# Reading a nanobody interface with a DUF2442 protein

The target is a bacterial DUF2442 domain-containing protein, or possibly one domain of it: MNIIKRVKPLPNFQIELTYSDGEAILVDFKPVIAQGGVFSRLSDPDLFNQVKAGGDGRYIEWPNGVDFCADALRRQAEQKV

The starting binder is a nanobody (VHH): QVQLQESGGGLVQAGGSLRLSCAASGSTSSISIMGWYRQAPGKLRELVAAITGRGFTDYADSVKGRFTISRDNAKNTVYLQMNSLKAEDTAVYYCNAHDRDAPLGPGYWGQGTQVTVSS

Predicted complex (target, then binder):
């Protein structure tokens, strides 16, 4: 079970996630934004930059209700999808 | 595994109404966002409406005021109420669900239901 300790939004719709084991990953959200719908709202930098860890590090979340699981982000980022 | 089943499509005269339903089954606990997309022949698939698990909604500008998305979380079902239908609403309507546990993937798609609006 992966726990996110730090969420750092970066330019070009990237987020650095630091996990409790000290490992950090960089996740590119441009493909998610390109899917459209509610995800395209994240193309607004003011909204994108409000990302935070939720559920004691079990999710990241935005104020508009979008969230992503810490385990899945780590797994999928390592698979380049 | 998640399966999506659309229903409620059909032929309707302009100015009429239809209600689409999409029921999700299988491992549905990870579904966070559900929505409707449509694709007319020769065009790209486009968002119609989406609703998050917390109830936030988003609509394409072309359907605002005419279409309403709603969700029954107990049934894992999303509805699209389509009023004041126009010929340009003719398309195959696809249900889509995003999986919180596979956030970078395409999610789940239904097979689509045809909506045809005659003038």
């Amino acid at each position: 079970m992966n726990i996110i300790k730090r969420v750092k939004p970066l330019p070009n719709f990237q987020i650095e996630l630091t996990y409790s084991d000290g490992e950090a990953i960089l996740v590119d959200f441009k493909p998610v934004i390109a899917q459209g719908g509610v995800f395209s709202r994240l193309s607004d930098p003011d909204l994108f930059n409000q990302v935070k860890a939720g559920g004691d590090g079990r999710y990241i979340e935005w104020p508009n209700g979008v969230d992503f699981c810490a385990d899945a982000l780590r797994r999928q980022a390592e698979q380049k999808v | 595994q998640v399966q999506l089943q659309e229903s409620g499509g059909g032929l309707v005269q302009a100015g009429g109404s239809l209600r689409l339903s999409c029921a999700a089954s299988g491992s549905t606990s990870s579904i966070s966002i559900m929505g409707w997309y449509r694709q007319a022949p020769g065009k790209l698939r486009e968002l119609v409406a989406a609703i998050t698990g917390r109830g936030f909604t988003d609509y394409a500008d072309s359907v605002k005021g005419r279409f309403t998305i709603s969700r029954d979380n107990a049934k894992n079902t999303v509805y699209l109420q389509m009023n004041s239908l126009k010929a340009e609403d003719t398309a195959v309507y696809y249900c889509n669900a995003h999986d919180r546990d596979a956030p970078l993937g395409p999610g789940y798609w239904g097979q689509g239901t045809q909506v045809t609006v005659s003038s």

The site of interest spans helices, strands and loops of the target. It includes hydrophobic residues such as Val27, Phe29, Val32, Val38, Phe68 and Leu73, a loop through Pro63 and Asn64, and a strand from Gly65 to Cys69. Glu61 and Asp67 contribute negative charge, Arg41 and Arg75 positive charge.

Numbering runs sequentially along each chain, without an antibody scheme, and CDR1 to CDR3 are the nanobody's variable loops. Every structure and binding outcome here is computed, and none is measured. Each mutant is made from and compared with the parent sequence, meaning the best design so far. The first parent is the starting nanobody, which has no reliably predicted position on the target.

## Position 56 in CDR2

The short version for Phe56Tyr: likely no change in binding. The substitution keeps the aromatic ring and adds a hydroxyl able to form hydrogen bonds. Neither version docks convincingly, so there are no dependable contacts to compare, and the parent keeps Phe56.

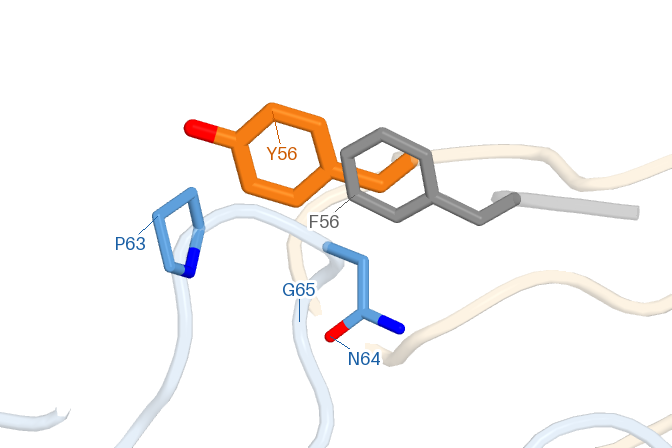
Phe56Tyr, with the old side chain in gray, the new one in orange, and target Pro63, Asn64 and Gly65 in blue. These views use one predicted model apiece and draw its polar contacts as dashes; the text counts only contacts that most of the models share.

If Phe56Ile is introduced, binding is predicted to stay about the same. Trading the flat ring for a smaller, branched hydrocarbon leaves the nanobody's placement uncertain, and the substitution is set aside.

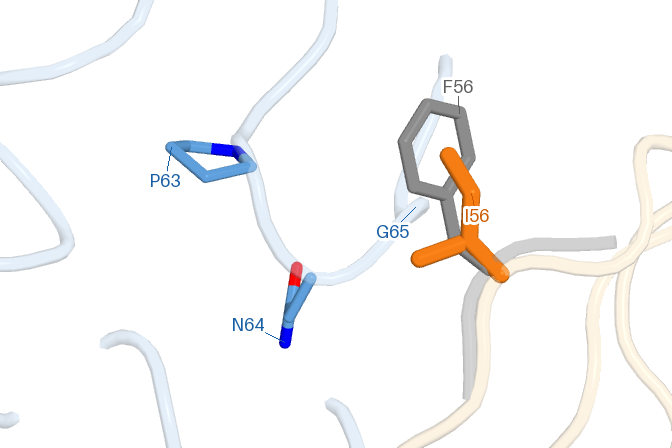
Phe56Ile with target Pro63, Asn64 and Gly65, the old binder laid onto the new pose.

Swap in Phe56Ser and the nanobody is expected to bind much like its parent. Serine removes most of the bulk and adds polarity, but no clear binding mode emerges, so it is not kept.

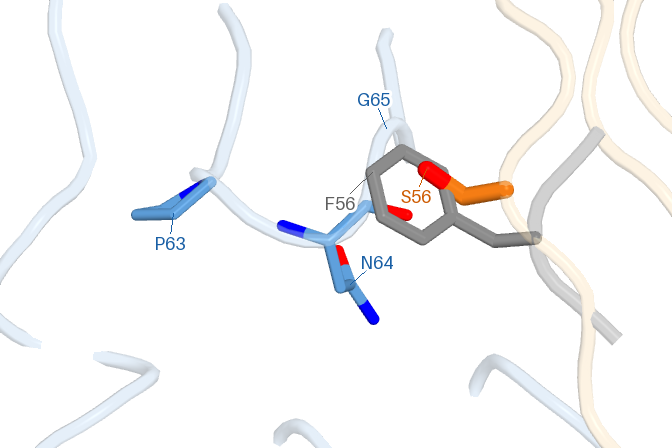
Phe56Ser with target Pro63, Asn64 and Gly65.

The modelled interface after Phe56Lys is plausibly about as stable as before. A flexible, positively charged side chain also fails to settle the docking, and the parent stands. Such varied chemistry with so little effect suggests that this position is not what limits the starting design.

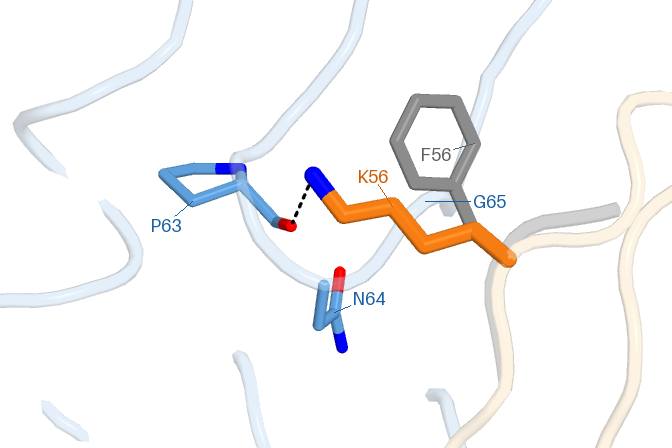
Phe56Lys with target Pro63, Asn64 and Gly65, the old binder superimposed on the new pose.

## The CDR3 and CDR1 loops

All told, the Gly105Ser mutant is predicted to bind about as its parent does. Serine generally allows less backbone freedom than glycine, but this CDR3 change brings no well-defined complex and is dropped.

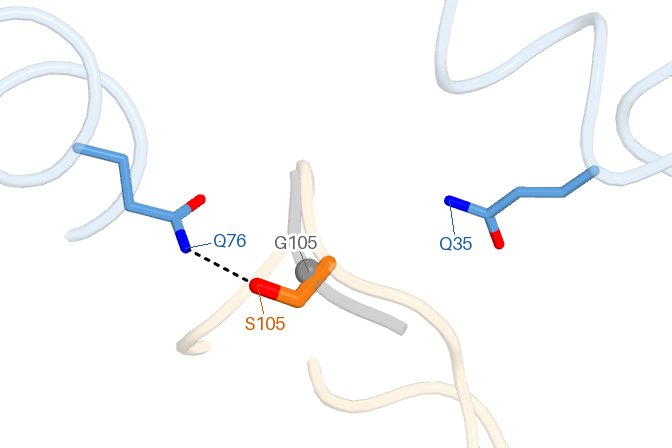
Gly105Ser with target Gln35 and Gln76.

Ile33Thr is likely a wash in predicted binding. Threonine preserves the branching at this CDR1 position while making it smaller and more polar. The binder's orientation remains unresolved, and Ile33 stays.

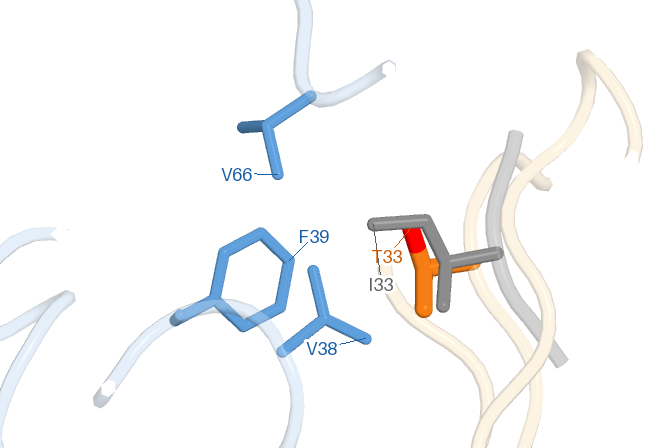
Ile33Thr with target Val38, Phe39 and Val66.

For His98Ile, the short version is little computed change. Replacing a polar ring with a hydrocarbon near the start of CDR3 yields no trustworthy contacts to interpret. The starting design is still the parent.

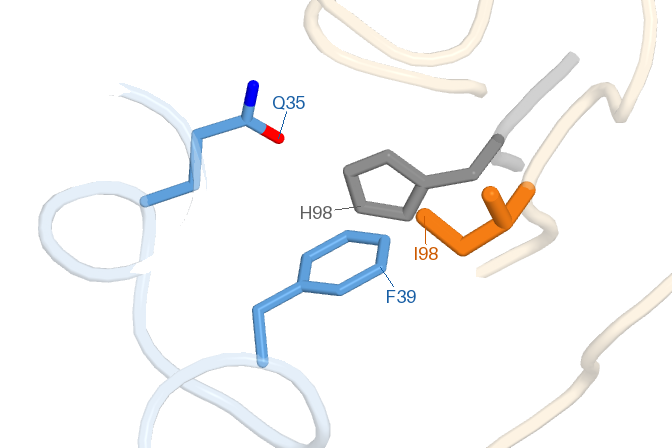
His98Ile with target Gln35 and Phe39.

If Pro103Phe is introduced, predicted binding improves greatly. The nanobody now takes a definite position, with Phe103 of CDR3 nestled among target Val27, Phe29, Val32, Phe68, Leu73 and Gln76. A large aromatic ring suits this mostly hydrophobic pocket because it can shield nonpolar surface from water. It probably acts as an anchor, although releasing proline's backbone constraint may also help. This mutant becomes the parent sequence.

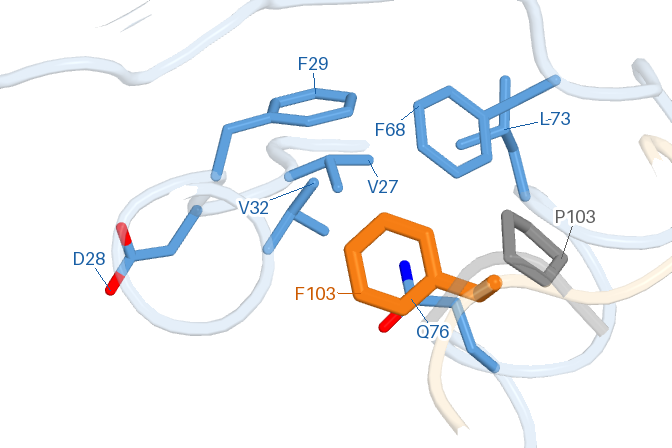
Pro103Phe with target residues including Val27, Phe29, Val32, Phe68, Leu73 and Gln76.

## CDR3 along the target strand

Swap in Asp101Ser and predicted binding ends up about level with the parent's. Residue 101 hydrogen bonds to target Arg75 through its backbone, which serine can do as well. Elsewhere, binder Tyr37 gains contacts with target Gly37 and Val38, and binder Arg54 gains a hydrogen bond to target Tyr59, while binder Phe56 loses its contact with target Asn64. These shifts bring no clear benefit, so Asp101 stays.

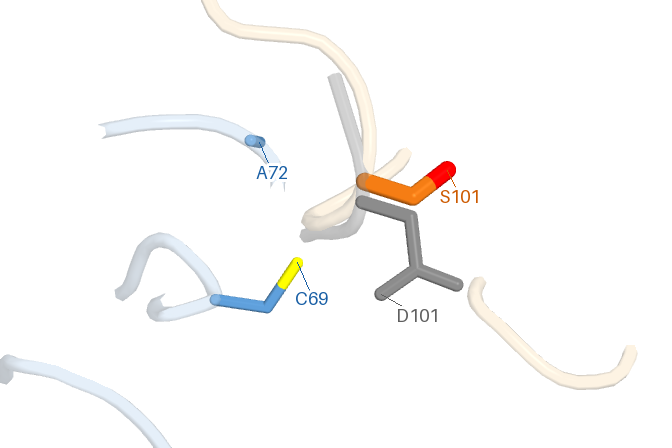
Asp101Ser with target Cys69 and Ala72.

The modelled interface after Arg100Tyr/Ala102Val is plausibly more stable. Arg100 forms a salt bridge with target Asp67. Tyr100 gives that up but lies against a broader surface, target Tyr59, Asp67, Phe68 and Cys69, and preserves the backbone-to-backbone hydrogen bond with Cys69. Val102, like the alanine before it, only grazes target Phe68 and Ala72. Binder Asp101 also gains a salt bridge to target Arg75.

The tyrosine's wider packing is an attractive explanation, but neither substitution is tested alone, so the credit belongs to the pair. Both pass into the parent sequence.

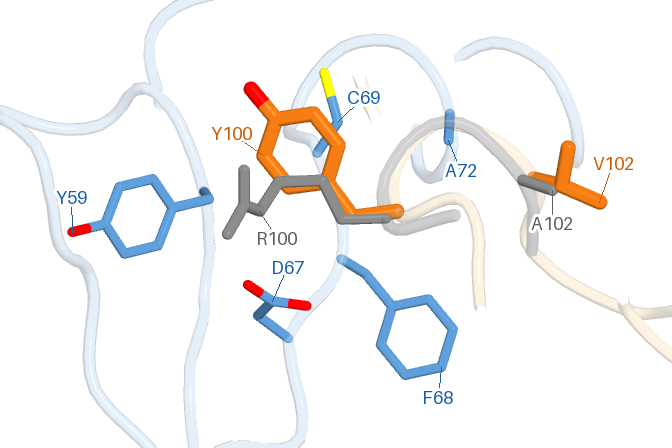
Arg100Tyr/Ala102Val with target Tyr59, Asp67, Phe68, Cys69 and Ala72.

## CDR2 beside target Asn64

All told, the Phe56Ile mutant of this parent is predicted to bind more strongly. Phe56 rests on target Gly65, whereas Ile56 meets both Asn64 and Gly65, perhaps because a compact side chain fits the turn more closely. It is carried forward. The same substitution made no difference in the starting design, which suggests that a local refinement may only register once the binder has a settled position.

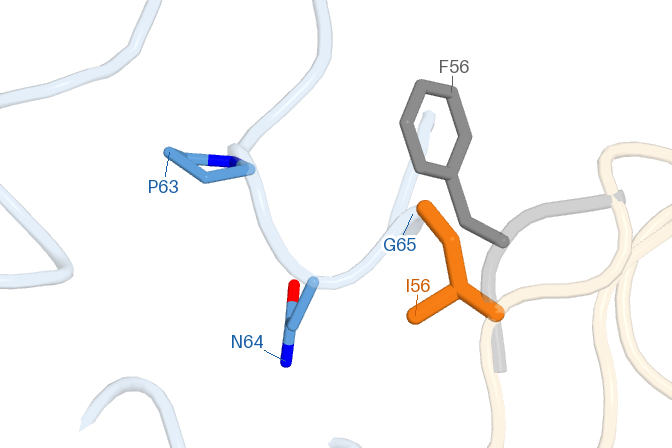
Phe56Ile with target Pro63, Asn64 and Gly65.

## Around target Pro31 and Asp67

The short version for Leu104Ala: much worse predicted binding. Leu104 in CDR3 covers target Pro31, Val32 and Gln35 on a helix, while alanine only brushes the latter two. A lone methyl group seems too short to bury this surface, and the parent keeps its leucine.

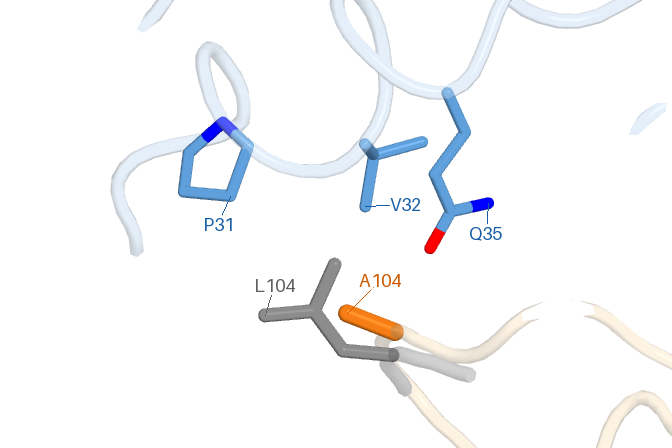
Leu104Ala with target Pro31, Val32 and Gln35.

If Ser32Arg/Leu104Trp is introduced, binding is expected to weaken sharply. Binder Ser32 in CDR1 hydrogen bonds to target Asp67, but arginine makes only glancing contact and forms no salt bridge, despite its complementary charge. Trp104 touches the same target residues as leucine: Pro31, Val32 and Gln35. The lost hydrogen bond, the added bulk or both could be responsible. Neither substitution is kept.

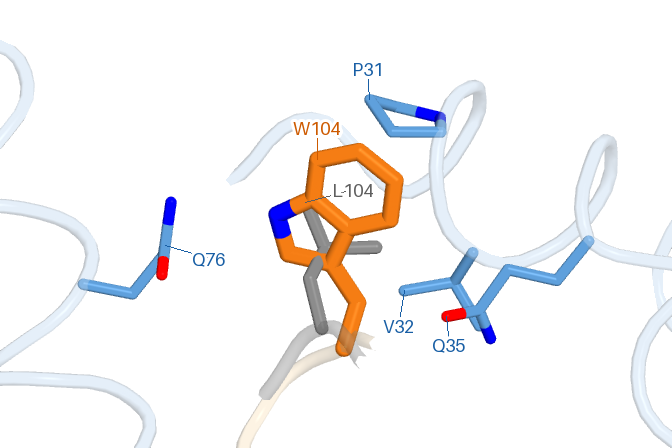
Leu104Trp with target Pro31, Val32, Gln35 and Gln76.

## The surface around target Val38

Swap in Ile56Trp and the nanobody ends up a weaker predicted binder. Tryptophan holds on to target Asn64 and reaches Val38, but leaves Gly65, and the binder's framework residue Leu47 loses its own contact with Val38. The large ring may displace a useful neighbor. Ile56 stays, having now outperformed both phenylalanine and tryptophan in the docked complex.

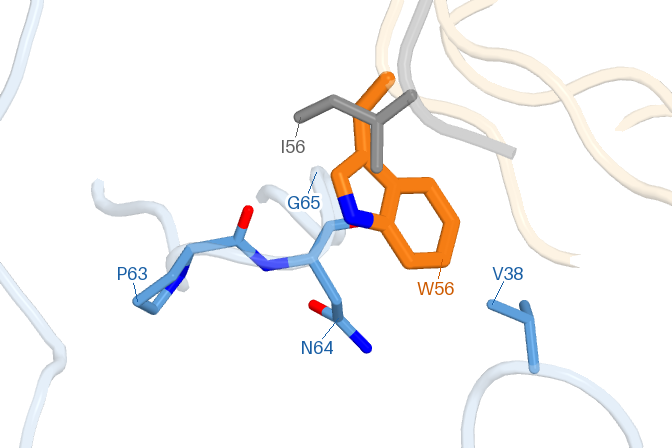
Ile56Trp with target Val38, Pro63, Asn64 and Gly65.

After Ile33Leu, the computed interface is plausibly more stable. Ile33 contacts target Val38 and Val66, whereas Leu33 retains only Val38, and binder Asp101 gains packing against target Cys69. The contacts do not clearly explain the gain; moving the side chain's branch point may let the loops seat more comfortably. Leu33 joins the parent sequence.

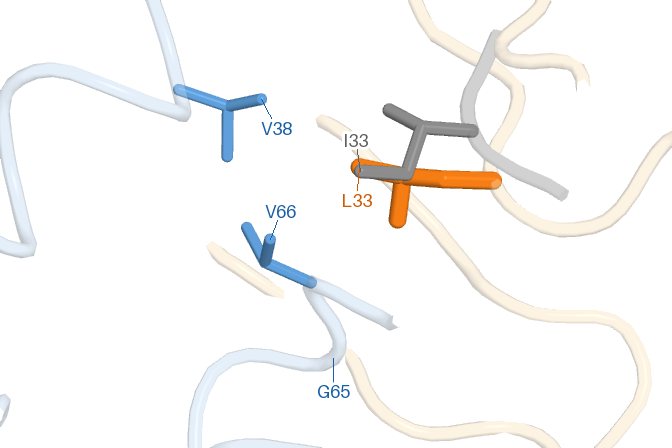
Ile33Leu with target Val38, Gly65 and Val66.

## The middle of CDR3

All told, the Asp101Tyr mutant is predicted to bind far more weakly. Tyrosine keeps the packing on target Cys69 and the backbone hydrogen bond to Arg75, but cannot make the salt bridge. Binder Ser32 and His98 also lose their hydrogen bonds to target Asp67, and binder Leu33 shifts from target Val38 to Phe39. New CDR2 contacts with target Asn64 and Gly65 evidently do not compensate.

Serine was tolerated here, but in a parent that lacked the salt bridge. The cost may therefore reflect lost charge pairing, added bulk or both. Asp101 is retained.

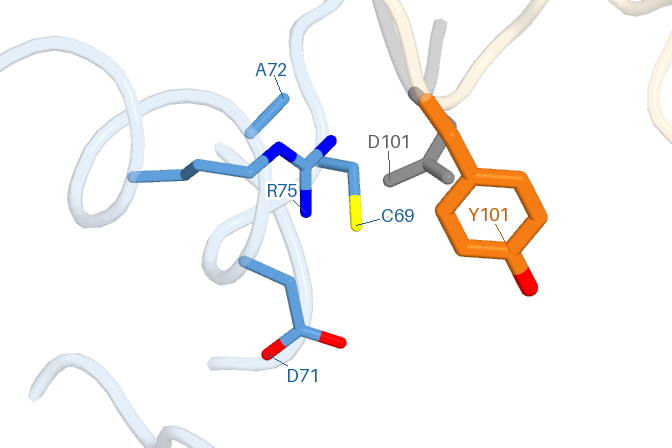
Asp101Tyr with target Cys69, Asp71, Ala72 and Arg75.

Val102Asn/Phe103Pro is likely a major setback for predicted binding. In the parent, Val102 lightly touches the target and Phe103 fills the hydrophobic pocket; the mutant can no longer be placed reliably at all. This fits the anchoring role suggested by Pro103Phe, though asparagine's share cannot be separated out. The parent is unchanged.

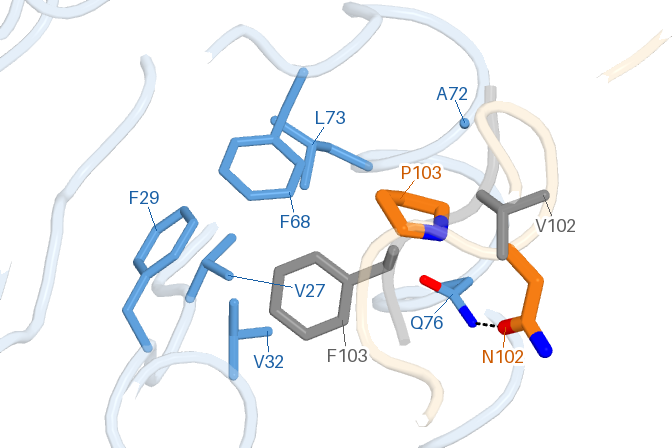
Val102Asn/Phe103Pro with target Val27, Phe29, Val32, Phe68, Ala72, Leu73 and Gln76.

## CDR1 and the rim of the interface

The short version for Ser32Ile: far weaker predicted binding. Isoleucine has no hydroxyl, and the hydrogen bond to target Asp67 gives way to a faint contact. Binder His98 and Tyr37 lose hydrogen bonds to the target backbone and binder Arg54 comes off target Tyr59, although binder Leu33 and Ile56 gain some packing. As the arginine mutant also hinted, this spot seems to suit a small hydrogen bond donor. Ser32 stays.

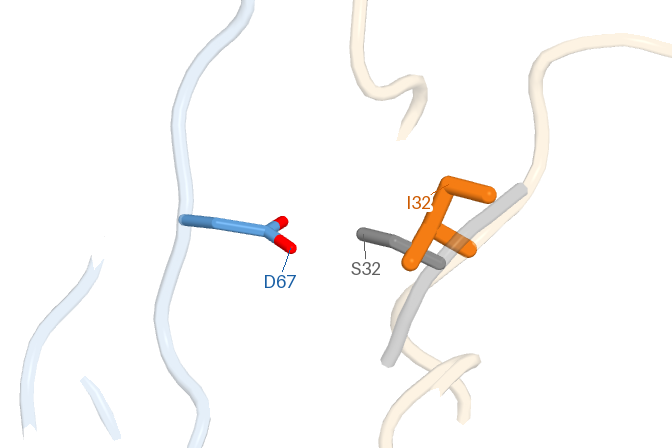
Ser32Ile with target Asp67.

If Thr28Ile/Gly107Glu is introduced, computed binding weakens greatly. Binder residue 28 in CDR1 has no persistent target contact in either form, and Glu107 in CDR3 just reaches target Gln35, where glycine had no stable contact. Farther off, binder Ser32, Leu33 and Ile56 lose contacts with target Asp67, Val38 and Asn64 respectively, while other packing appears. The direct contacts explain little. Replacing glycine might reshape CDR3, but neither substitution is isolated, and both are discarded.

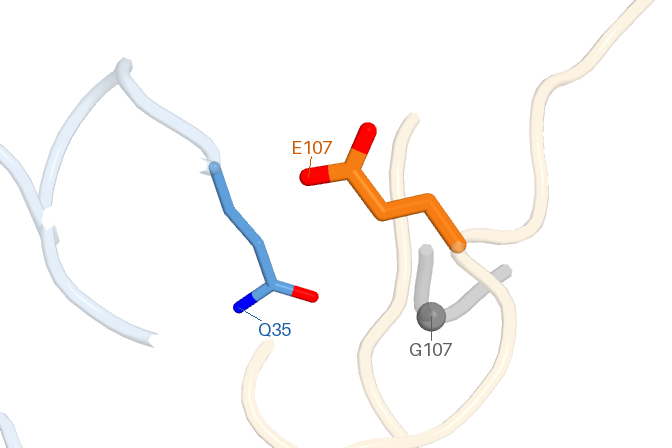
Gly107Glu with target Gln35.

## What the target wants from a binder

The best design overall carries Ile33Leu/Phe56Ile/Arg100Tyr/Ala102Val/Pro103Phe. It has a confidently modelled interface and is predicted to bind far better than the starting nanobody.

Its sequence is: QVQLQESGGGLVQAGGSLRLSCAASGSTSSISLMGWYRQAPGKLRELVAAITGRGITDYADSVKGRFTISRDNAKNTVYLQMNSLKAEDTAVYYCNAHDYDVFLGPGYWGQGTQVTVSS

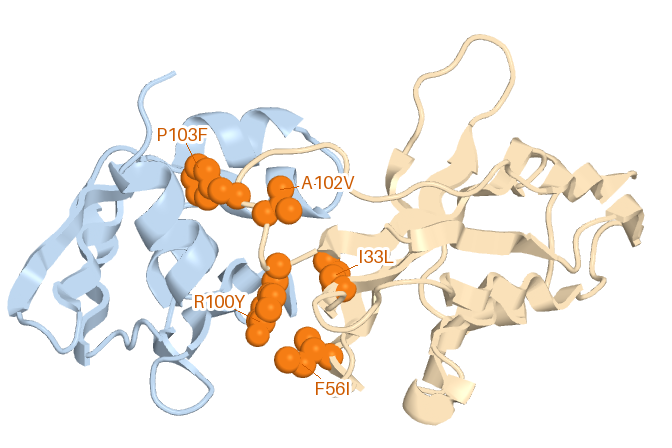
The whole final complex, with the target in pale blue, the binder in pale orange, and side chains that differ from the start as orange spheres.

Above all, the predictions favor a large hydrophobic side chain, here phenylalanine, at binder position 103, seated in the pocket around target Phe29 and Phe68. Beside it they favor leucine at 104 against the target helix, and Tyr100 together with Val102, the tyrosine lying along the target strand. Medium-sized aliphatic residues suit the flanking patches, with Leu33 on target Val38 and Ile56 on target Asn64.

The favored polar contacts are a small donor, Ser32, for target Asp67 and an acidic Asp101 for target Arg75. The final model also has binder His98 and Tyr37 hydrogen bonding to the target backbone, and salt bridges from binder Arg54 to target Glu61 and Asp67 and from binder Asp58 to target Arg41. The individual importance of these additional contacts is untested in the docked complex.

The predictions argue against proline at 103, shortening 104 to alanine, tryptophan or phenylalanine at 56, tyrosine at 101 and isoleucine at 32. They also disfavor Ser32Arg/Leu104Trp and Thr28Ile/Gly107Glu as pairs, so even positions that hardly meet the target should not be assumed free to change.